Nanobody variants against a grass diphosphoinositol-polyphosphate diphosphatase

The surface covered by the nanobody was a patchwork of loops, strand residues and helical segments, with aromatic and aliphatic side chains lying among polar and charged ones. It belonged to a diphosphoinositol-polyphosphate diphosphatase from the grass family, Poaceae. Nothing was measured at the bench, and every structure and outcome described here came from computational prediction.

Target sequence: MKLEVMPKQRVLEAEQREEAMEMSGLELWKHEKPPRICPLPPPLPAAAACDESALVPPLNFAMVDEGIFRSGFPETTNFRFLKSLNLRSIVYLCPEPYPETNMEFLEKNGIRLHQFGIEGRKEPFVTIPDEKIREALKVVLDPRNQPLLIHCKRGKHRTGCLVGCLRKLQKWCLSSVFDEYHRFAAAKARITDQRFMELFDVSSLNHLTASHC

Starting nanobody: EVQLVESGGGLVQPGGSLRLSCAASRFTENILFMYWVRQAPGKGLEWVSEISAKNRFIKYPDSVKGRFTISRDNAKNTLYLQMNSLRPEDTAVYYCAALAFGSTGDIIFTVKIYRGQGTLVTVSS

Here is the predicted structure of the unmutated complex.
């Protein structure tokens, strides 16, 4: 029993830590090198320079696991970047209808929308529907829906709750779950979100993880 | 910074096979995806294969599915494209590309695409 739980959990954490350690070696906003001259047909269109400037991630964008991403609300300036990810699905956690421009982008690129609307209320009136989180996790964990993007408005609270519950299902200890939540919510962290994640019962969902037993 | 150099292009008859290689200065843990893209004469860029950093996600457009195979050897910092059953419409300059990111902690603030110079594939009788 002990061996099955420890190795899988630690491997996932180690991979994420390695990704974080590499970030410091990559220069921010550096310019793409000009292509080497070679015997090509006419040079690439001037749009190649626009391509560099158009790869902008959405607010608070991050990799949760390979093929599972998180962010705040994507805007038109982010669409070229999102297209590069070849997403199959978006998990949208706001109650408002998805904007028409965003829907057009999804339809053009064959991306399926899964909406689980959670009201963005202030403390102490925050209520996170247990059942919506459960249904969203079923979508996130189904490999047929991946690669996918989880997002809300700013990528902090509602997104943080869903990801935190995913980490509980992955057998992370609560201190690690809360630490990840705080890295995104920071000064905006909510006690109600952390209590929701602490009290969230994963037992009915354990069969959905890659390490089911 | 990632530098990418393609090789293996050339002239091949229809129905033939060709294997492209892309040498990277290194594969880093800060790569989201690598790609093969192509540009036929007078056309825009078309992606023809995608592979994730740990090979979990591999994708092809219908135009090449079943004929092309992407792979990578992280120990050699090399990306490959095996092209079988080649057709005249596969004639293009083929580019290797990498989608790399910069982050602080978990949050990705920058994304940059790196491209090689391309290698010409001509499929003709």
């Amino acid at each position: 029993m002990k061996l099955e739980v420890m190795p899988k959990q630690r491997v996932l954490e180690a991979e994420q830590r390695e990704e974080a350690m590499e970030m410091s070696g990559l220069e921010l906003w550096k310019h793409e090198k000009p292509p080497r001259i070679c015997p090509l047909p006419p040079p690439l269109p001037a749009a190649a320079a626009c391509d560099e400037s158009a790869l902008v991630p959405p607010l608070n964008f991050a990799m949760v696991d390979e093929g599972i991403f998180r962010s705040g609300f994507p805007e038109t300036t982010n669409f070229r970047f999102l297209k590069s990810l070849n997403l199959r699905s978006i998990v949208y956690l706001c109650p408002e209808p998805y904007p028409e421009t965003n829907m057009e982008f999804l339809e053009k690129n064959g991306i399926r929308l899964h909406q689980f609307g959670i009201e963005g209320r202030k403390e102490p009136f925050v209520t996170i529907p247990d059942e919506k989180i459960r249904e969203a996790l079923k979508v996130v964990l189904d490999p047929r829906n991946q690669p996918l993007l989880i997002h809300c408005k700013r990528g902090k609270h509602r997104t943080g709750c869903l990801v935190g519950c995913l980490r509980k299902l992955q057998k992370w200890c609560l201190s690690s779950v809360f630490d990840e939540y705080h890295r995104f919510a920071a000064a905006k962290a909510r006690i109600t979100d952390q209590r929701f994640m602490e009290l969230f019962d994963v037992s009915s969902l354990n069969h959905l993880t890659a390490s089911h037993c | 910074e990632v530098q990418l150099v393609e090789s293996g292009g050339g002239l091949v008859q229809p129905g033939g096979s060709l294997r492209l290689s892309c040498a990277a200065s290194r594969f880093t843990e800060n790569i989201l995806f690598m790609y093969w893209v192509r540009q036929a004469p007078g056309k825009g860029l078309e992606w023809v294969s995608e592979i994730s950093a740990k090979n979990r996600f591999i994708k092809y457009p219908d135009s090449v599915k079943g004929r092309f195979t992407i792979s990578r050897d992280n120990a050699k910092n090399t990306l490959y494209l095996q092209m079988n059953s080649l057709r005249p419409e596969d004639t293009a300059v083929y580019y290797c590309a990498a989608l790399a990111f910069g982050s602080t902690g978990d949050i990705i603030f920058t994304v940059k695409i790196y491209r090689g110079q391309g290698t010409l594939v001509t499929v003709s009788s």

Residues were numbered sequentially along each chain, without an antibody numbering scheme. At the start, the binder's CDR2 gathered around target E66, with hydrogen bonds from S52, K54 and R56 and packing from F57, while binder E50 bonded to target N86. CDR1 met the helix carrying target S84 and L85. CDR3 spread over target L55, N60, F61, M63, F81, R183 and F184. Each design was compared with the reference, meaning the best design so far, initially the starting nanobody.

Design 1. F57→Q, in CDR2, was predicted to bind far more weakly. The phenylalanine ring had rested against target E66, G67, Q146 and P147, and with glutamine the binder could not be placed reliably. A flexible polar amide was probably a poor substitute for a flat ring on this glycine and proline surface.

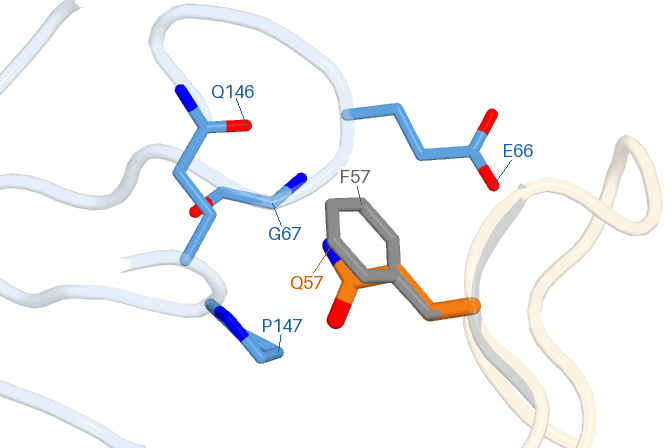
F57→Q laid onto the earlier pose, with the old side chain in gray, the new one in orange, and target E66, G67, Q146 and P147 in blue. In every panel, a dashed line is a polar contact in that particular model; the description keeps to bonds found in a majority of the models.

Design 2. K59→L, in CDR2, was predicted to be very harmful. The lysine had only grazed target N86, yet the leucine variant had no dependable binding mode. So slight a contact did not explain so large a loss.

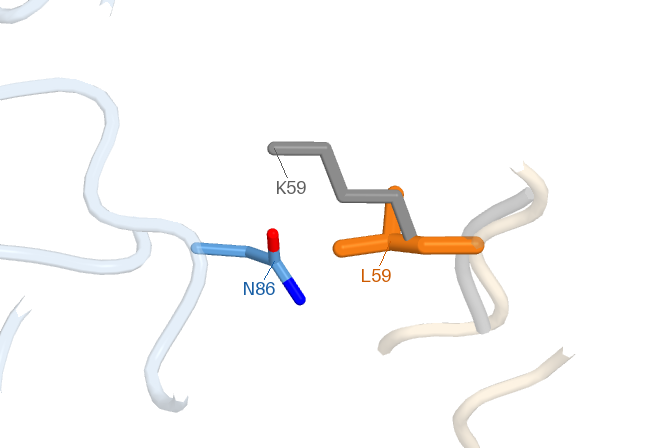
K59→L beside target N86.

Design 3. For S52→F + K54→N, both in CDR2, predicted binding was much weaker. Binder S52 had hydrogen-bonded to target E66, and K54 had lain against the same glutamate while bonding to it through the backbone. No convincing complex remained. Trading a small hydroxyl for a bulky ring may have disrupted this polar cluster, but the pair did not separate the two effects.

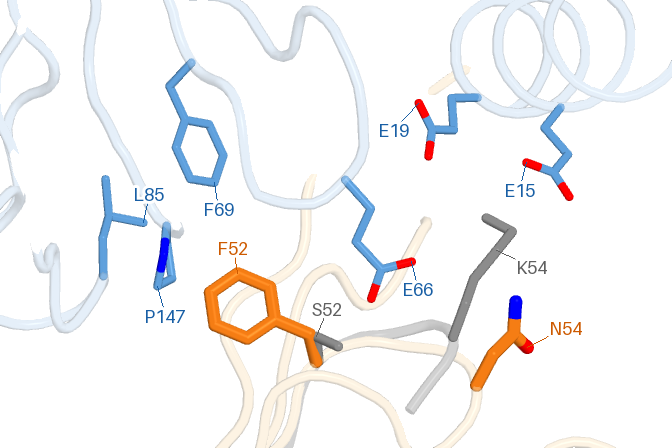
S52→F + K54→N laid onto the earlier pose, among target E15, E19, E66, F69, L85 and P147.

Design 4. F109→W, in CDR3, was predicted to weaken binding greatly. The phenylalanine had made only glancing contact with target P57, and with tryptophan the binder's placement became uncertain. The larger ring may have been hard to accommodate, although the contacts did not establish that.

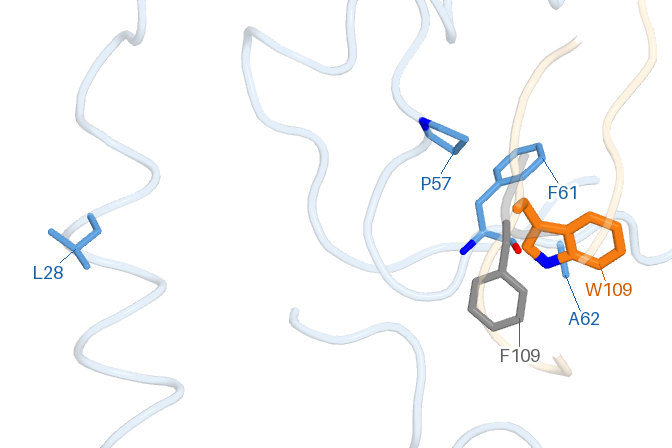
F109→W with target L28, P57, F61 and A62.

Design 5. With I108→L, in CDR3, the nanobody was predicted to bind far more weakly. I108 had leaned on target F61 and shared a backbone-to-backbone hydrogen bond with it, whereas the leucine variant found no trustworthy pose. Isoleucine branches next to the backbone and favors an extended chain, so it may have supported that pairing in a way its isomer could not.

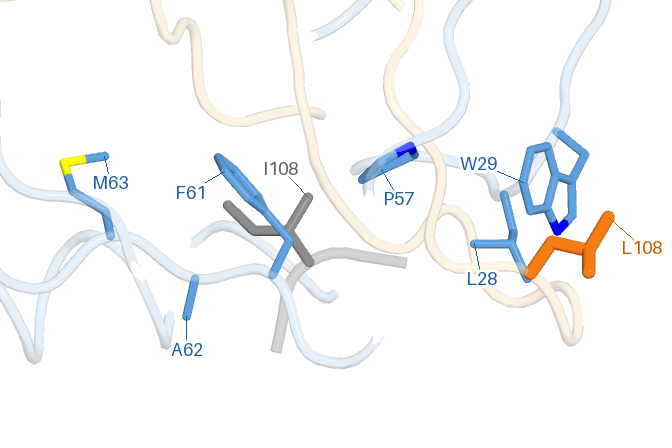
I108→L laid onto the earlier pose, near target L28, W29, P57, F61, A62 and M63.

Design 6. D106→G, in CDR3, was predicted to bind more tightly. The aspartate had pressed against target R183 and F184 and formed a salt bridge with R183, while glycine merely brushed target F61 and A62. The pose shifted, and binder A53 gained a backbone hydrogen bond to target E66. Removing the side chain perhaps let the binder settle in a way that outweighed the lost salt bridge. This design became the reference.

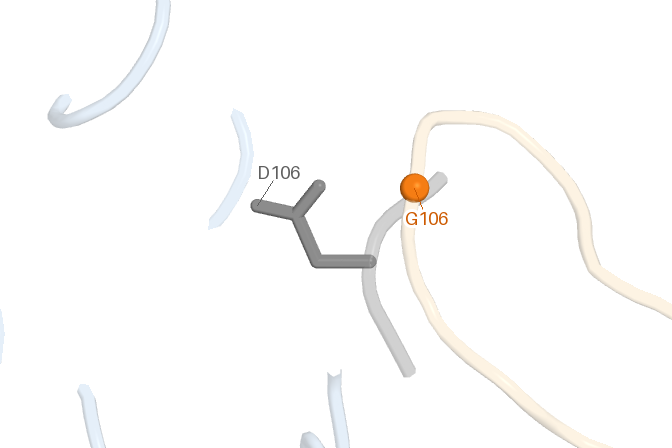
D106→G, with the earlier binder laid onto the new pose and no target residue near enough to draw.

Design 7. R56→G + F109→P, spanning CDR2 and CDR3, was predicted to be strongly harmful. Binder R56 had lain against target E66 and hydrogen-bonded to its backbone and to target Q146, while F109 had skimmed target R10 and P57. The variant could not be positioned with confidence. Either the missing arginine or proline's constraint on the backbone next to I108 could have contributed.

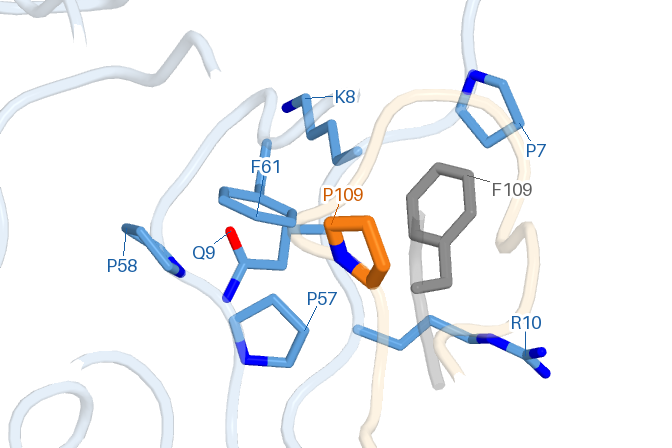
F109→P laid onto the earlier pose, with target P7, K8, Q9, R10, P57, P58 and F61.

Design 8. L99→V, in CDR3, gave much weaker predicted binding. Leucine had sat against target S84, and valine left no reliable complex to inspect. Both are hydrophobic, so the difference plausibly lay in valine's shorter reach or its different branching.

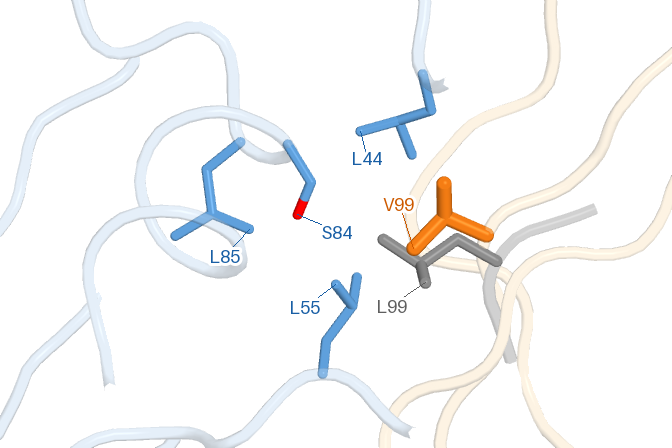
L99→V with target L44, L55, S84 and L85.

Design 9. N55→G + F109→T, spanning CDR2 and CDR3, was predicted to be helpful. Binder position 55 only grazed target E66 both before and after. At 109, faint contacts with target R10 and P57 gave way to a faint contact with P57 alone. The binder adopted a different pose, but these marginal contacts did not explain the gain, and neither edit could be credited separately. Both joined G106 in the reference.

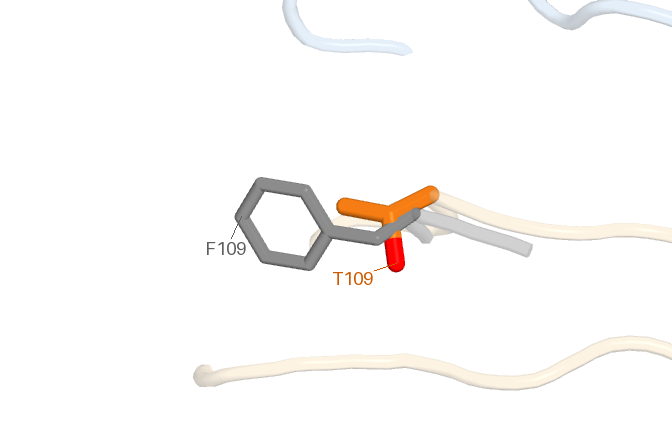
F109→T, with the earlier binder laid onto the new pose and no target residue within drawing distance.

Design 10. Y114→M, in CDR3, was predicted to be harmless, leaving binding about the same. Neither residue kept a consistent contact with the target, which suggested a position outside the working interface, even though the pose differed. The edit was not carried forward.

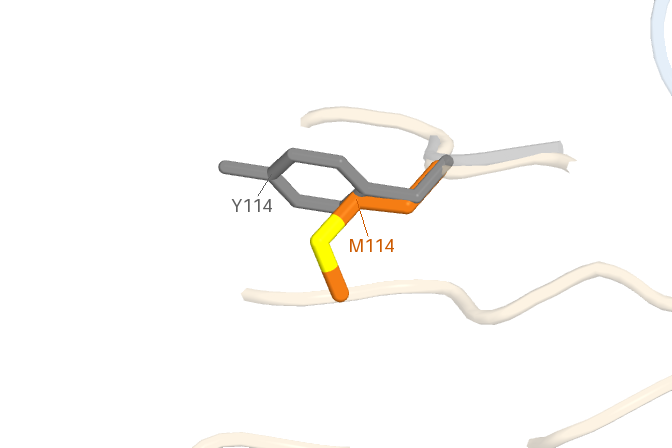
Y114→M, with the earlier binder laid onto the new pose and no target residue close enough to show.

Design 11. R56→G, in CDR2, left predicted binding essentially unchanged. Arginine's packing on target E66 and its bonds to the E66 backbone and Q146 were replaced, in a different pose, by a hydrogen bond from the glycine backbone to E66. The side chain therefore seemed dispensable here. That cast suspicion on the proline in design 7, although the reference had changed in between. R56 was retained.

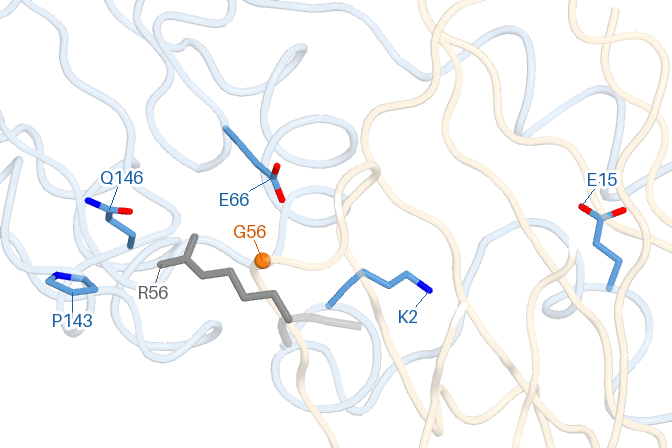
R56→G with target K2, E15, E66, P143 and Q146.

Design 12. F57→N + K112→W, in CDR2 and CDR3, was predicted to bind far more weakly. Binder F57 had covered target E66, G67, Q146 and P147, whereas K112 had made no lasting contact. No credible pose emerged for the variant. Loss of the ring was the likelier cause, given design 1, but the tryptophan was not tested alone.

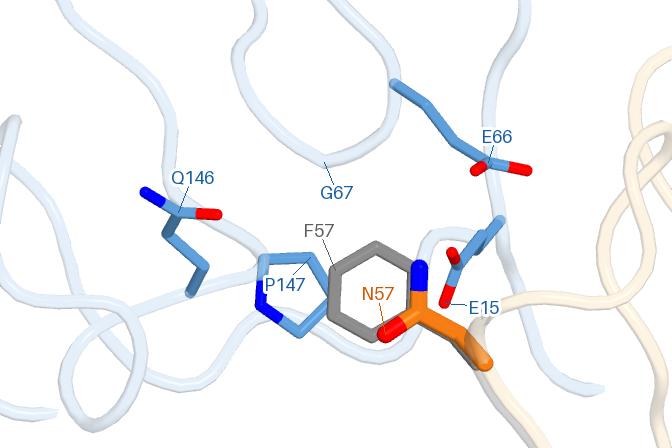
F57→N laid onto the earlier pose, beside target E15, E66, G67, Q146 and P147.

Design 13. With F33→K, in CDR1, the nanobody was predicted to bind more tightly. Phenylalanine had rested on target L85, while lysine, in a different pose, hydrogen-bonded to the backbone of target S84. Backbone carbonyls near the end of a helix are often free to accept a hydrogen bond, which may have suited the long, positively charged side chain. K33 was added to the reference.

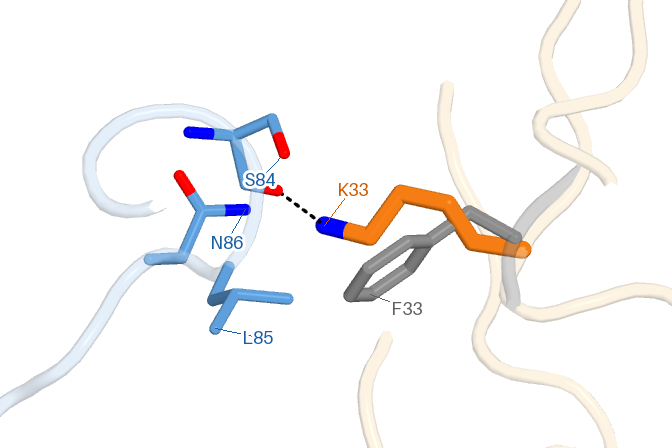
F33→K near target S84, L85 and N86, with the earlier binder laid onto the new pose.

Design 14. G106→L, in CDR3, was predicted to be harmful. Glycine had lightly touched target F61, A62, R183 and F184, and leucine made fuller contact with the last two. However, the pose shifted, and packing was lost between binder L32 and target F81, binder I108 and target A62, and binder V111 and target P57. As with the original aspartate, a side chain here appeared to gain local contact at a cost to the wider fit. The reference kept glycine.

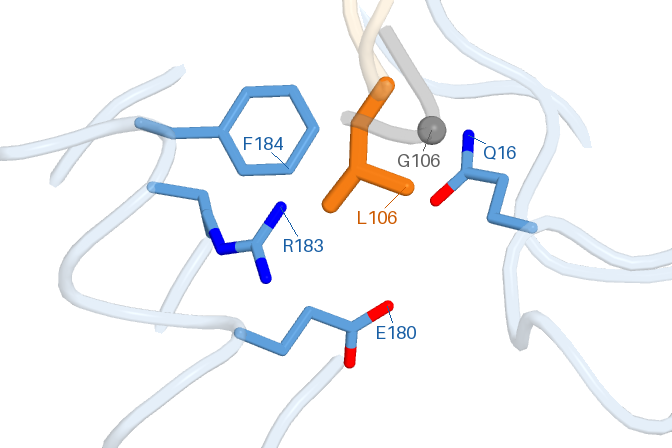
G106→L near target Q16, E180, R183 and F184, with the earlier binder laid onto the new pose.

Design 15. K54→N, in CDR2, was predicted to bind more weakly. Asparagine preserved lysine's packing and backbone hydrogen bond with target E66 and added a side-chain bond to it. The pose shifted, bringing binder V37 against target W29. These gains did not account for the loss, and they showed that extra contacts need not improve a design. The reference kept lysine.

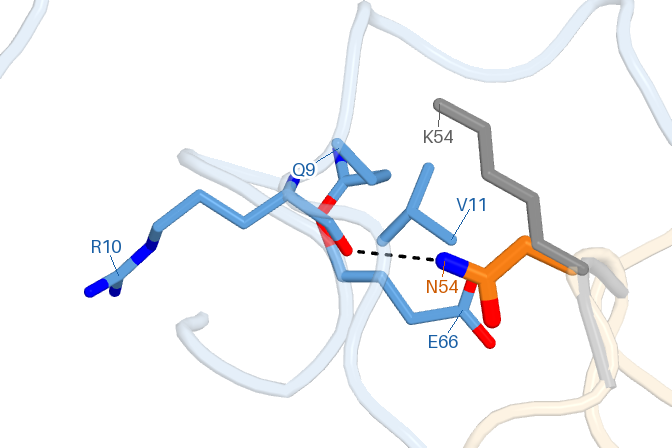
K54→N near target Q9, R10, V11 and E66, with the earlier binder laid onto the new pose.

Design 16. For I108→P, in CDR3, the predicted harm was large. Isoleucine had paired with the backbone of target F61 and packed against F61 and A62, but proline scarcely reached F61. Proline lacks an amide hydrogen and restricts the chain, so, like leucine, it may have disturbed the local backbone arrangement. The shifted pose added a backbone bond from binder R56 to target E66 and packing of binder F101 on target F61, without making up the loss.

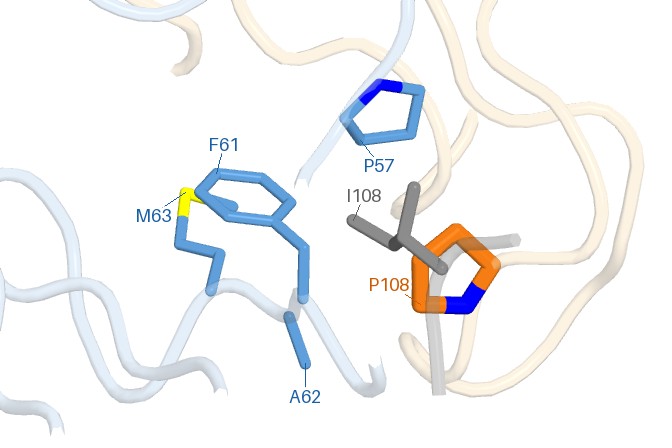
I108→P with target P57, F61, A62 and M63.

Design 17. F57→A, in CDR2, was predicted to bind much more weakly. Where the ring had spanned target E66, G67, Q146 and P147, alanine only brushed E66. As the pose shifted, binder A53 lost its bond to E66, and binder R56 lost its bonds to the E66 backbone and Q146. The ring thus seemed both to cover its own patch and to position the neighboring hydrogen bonds, consistent with the glutamine and asparagine variants.

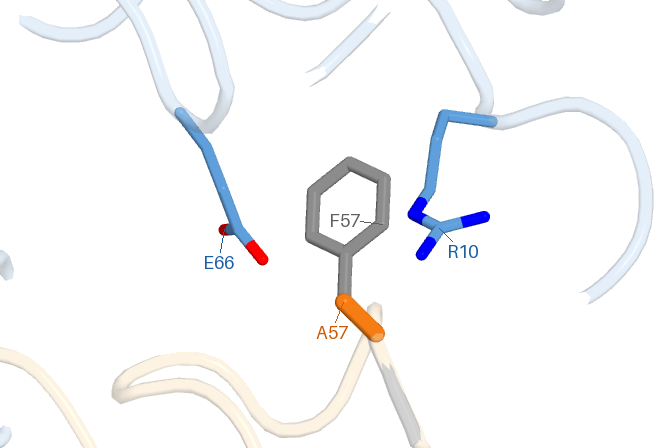
F57→A near target R10 and E66, with the earlier binder laid onto the new pose.

The best design overall was design 13, which carried F33→K + N55→G + D106→G + F109→T. It was predicted to bind far more tightly than the starting nanobody, and its interface was modelled with confidence.

Final nanobody: EVQLVESGGGLVQPGGSLRLSCAASRFTENILKMYWVRQAPGKGLEWVSEISAKGRFIKYPDSVKGRFTISRDNAKNTLYLQMNSLRPEDTAVYYCAALAFGSTGGIITTVKIYRGQGTLVTVSS

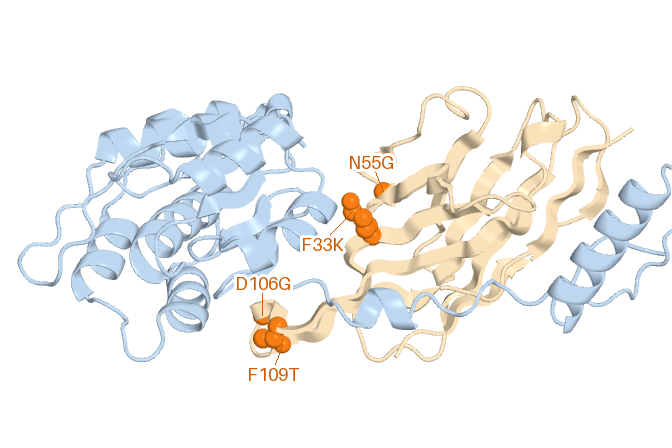
The whole final complex, with the target in pale blue, the binder in pale orange, and the side chains that differ from the start as orange spheres.

The predictions favored a binder anchored in two places. In CDR2, they favored phenylalanine at 57 over target E66, G67, Q146 and P147, beside hydrogen bonds to E66 from binder S52 and the backbones of A53 and K54. In CDR3, they favored isoleucine at 108, paired with the backbone of target F61 and packed against F61 and A62. Hydrophobic residues that were never varied extended the interface: binder I107 on target N60 and F184, V111 on target L55, P57 and F81, I113 on target L55, L32 on target F81, and L45 on target L44.

Around those anchors, the predictions preferred lysine at binder position 33 to reach the backbone of target S84, glycine at 106, leucine over valine at 99, and the lysines already at 54 and 59. G55 and T109 were favored as a pair, while positions 56 and 114 each tolerated the single edit tried. The predictions argued against small or polar replacements at 57, leucine or proline at 108, aspartate or leucine at 106, and tryptophan at 109. Phenylalanine at 52, proline at 109 and tryptophan at 112 were suspect too, though each was seen only alongside another edit.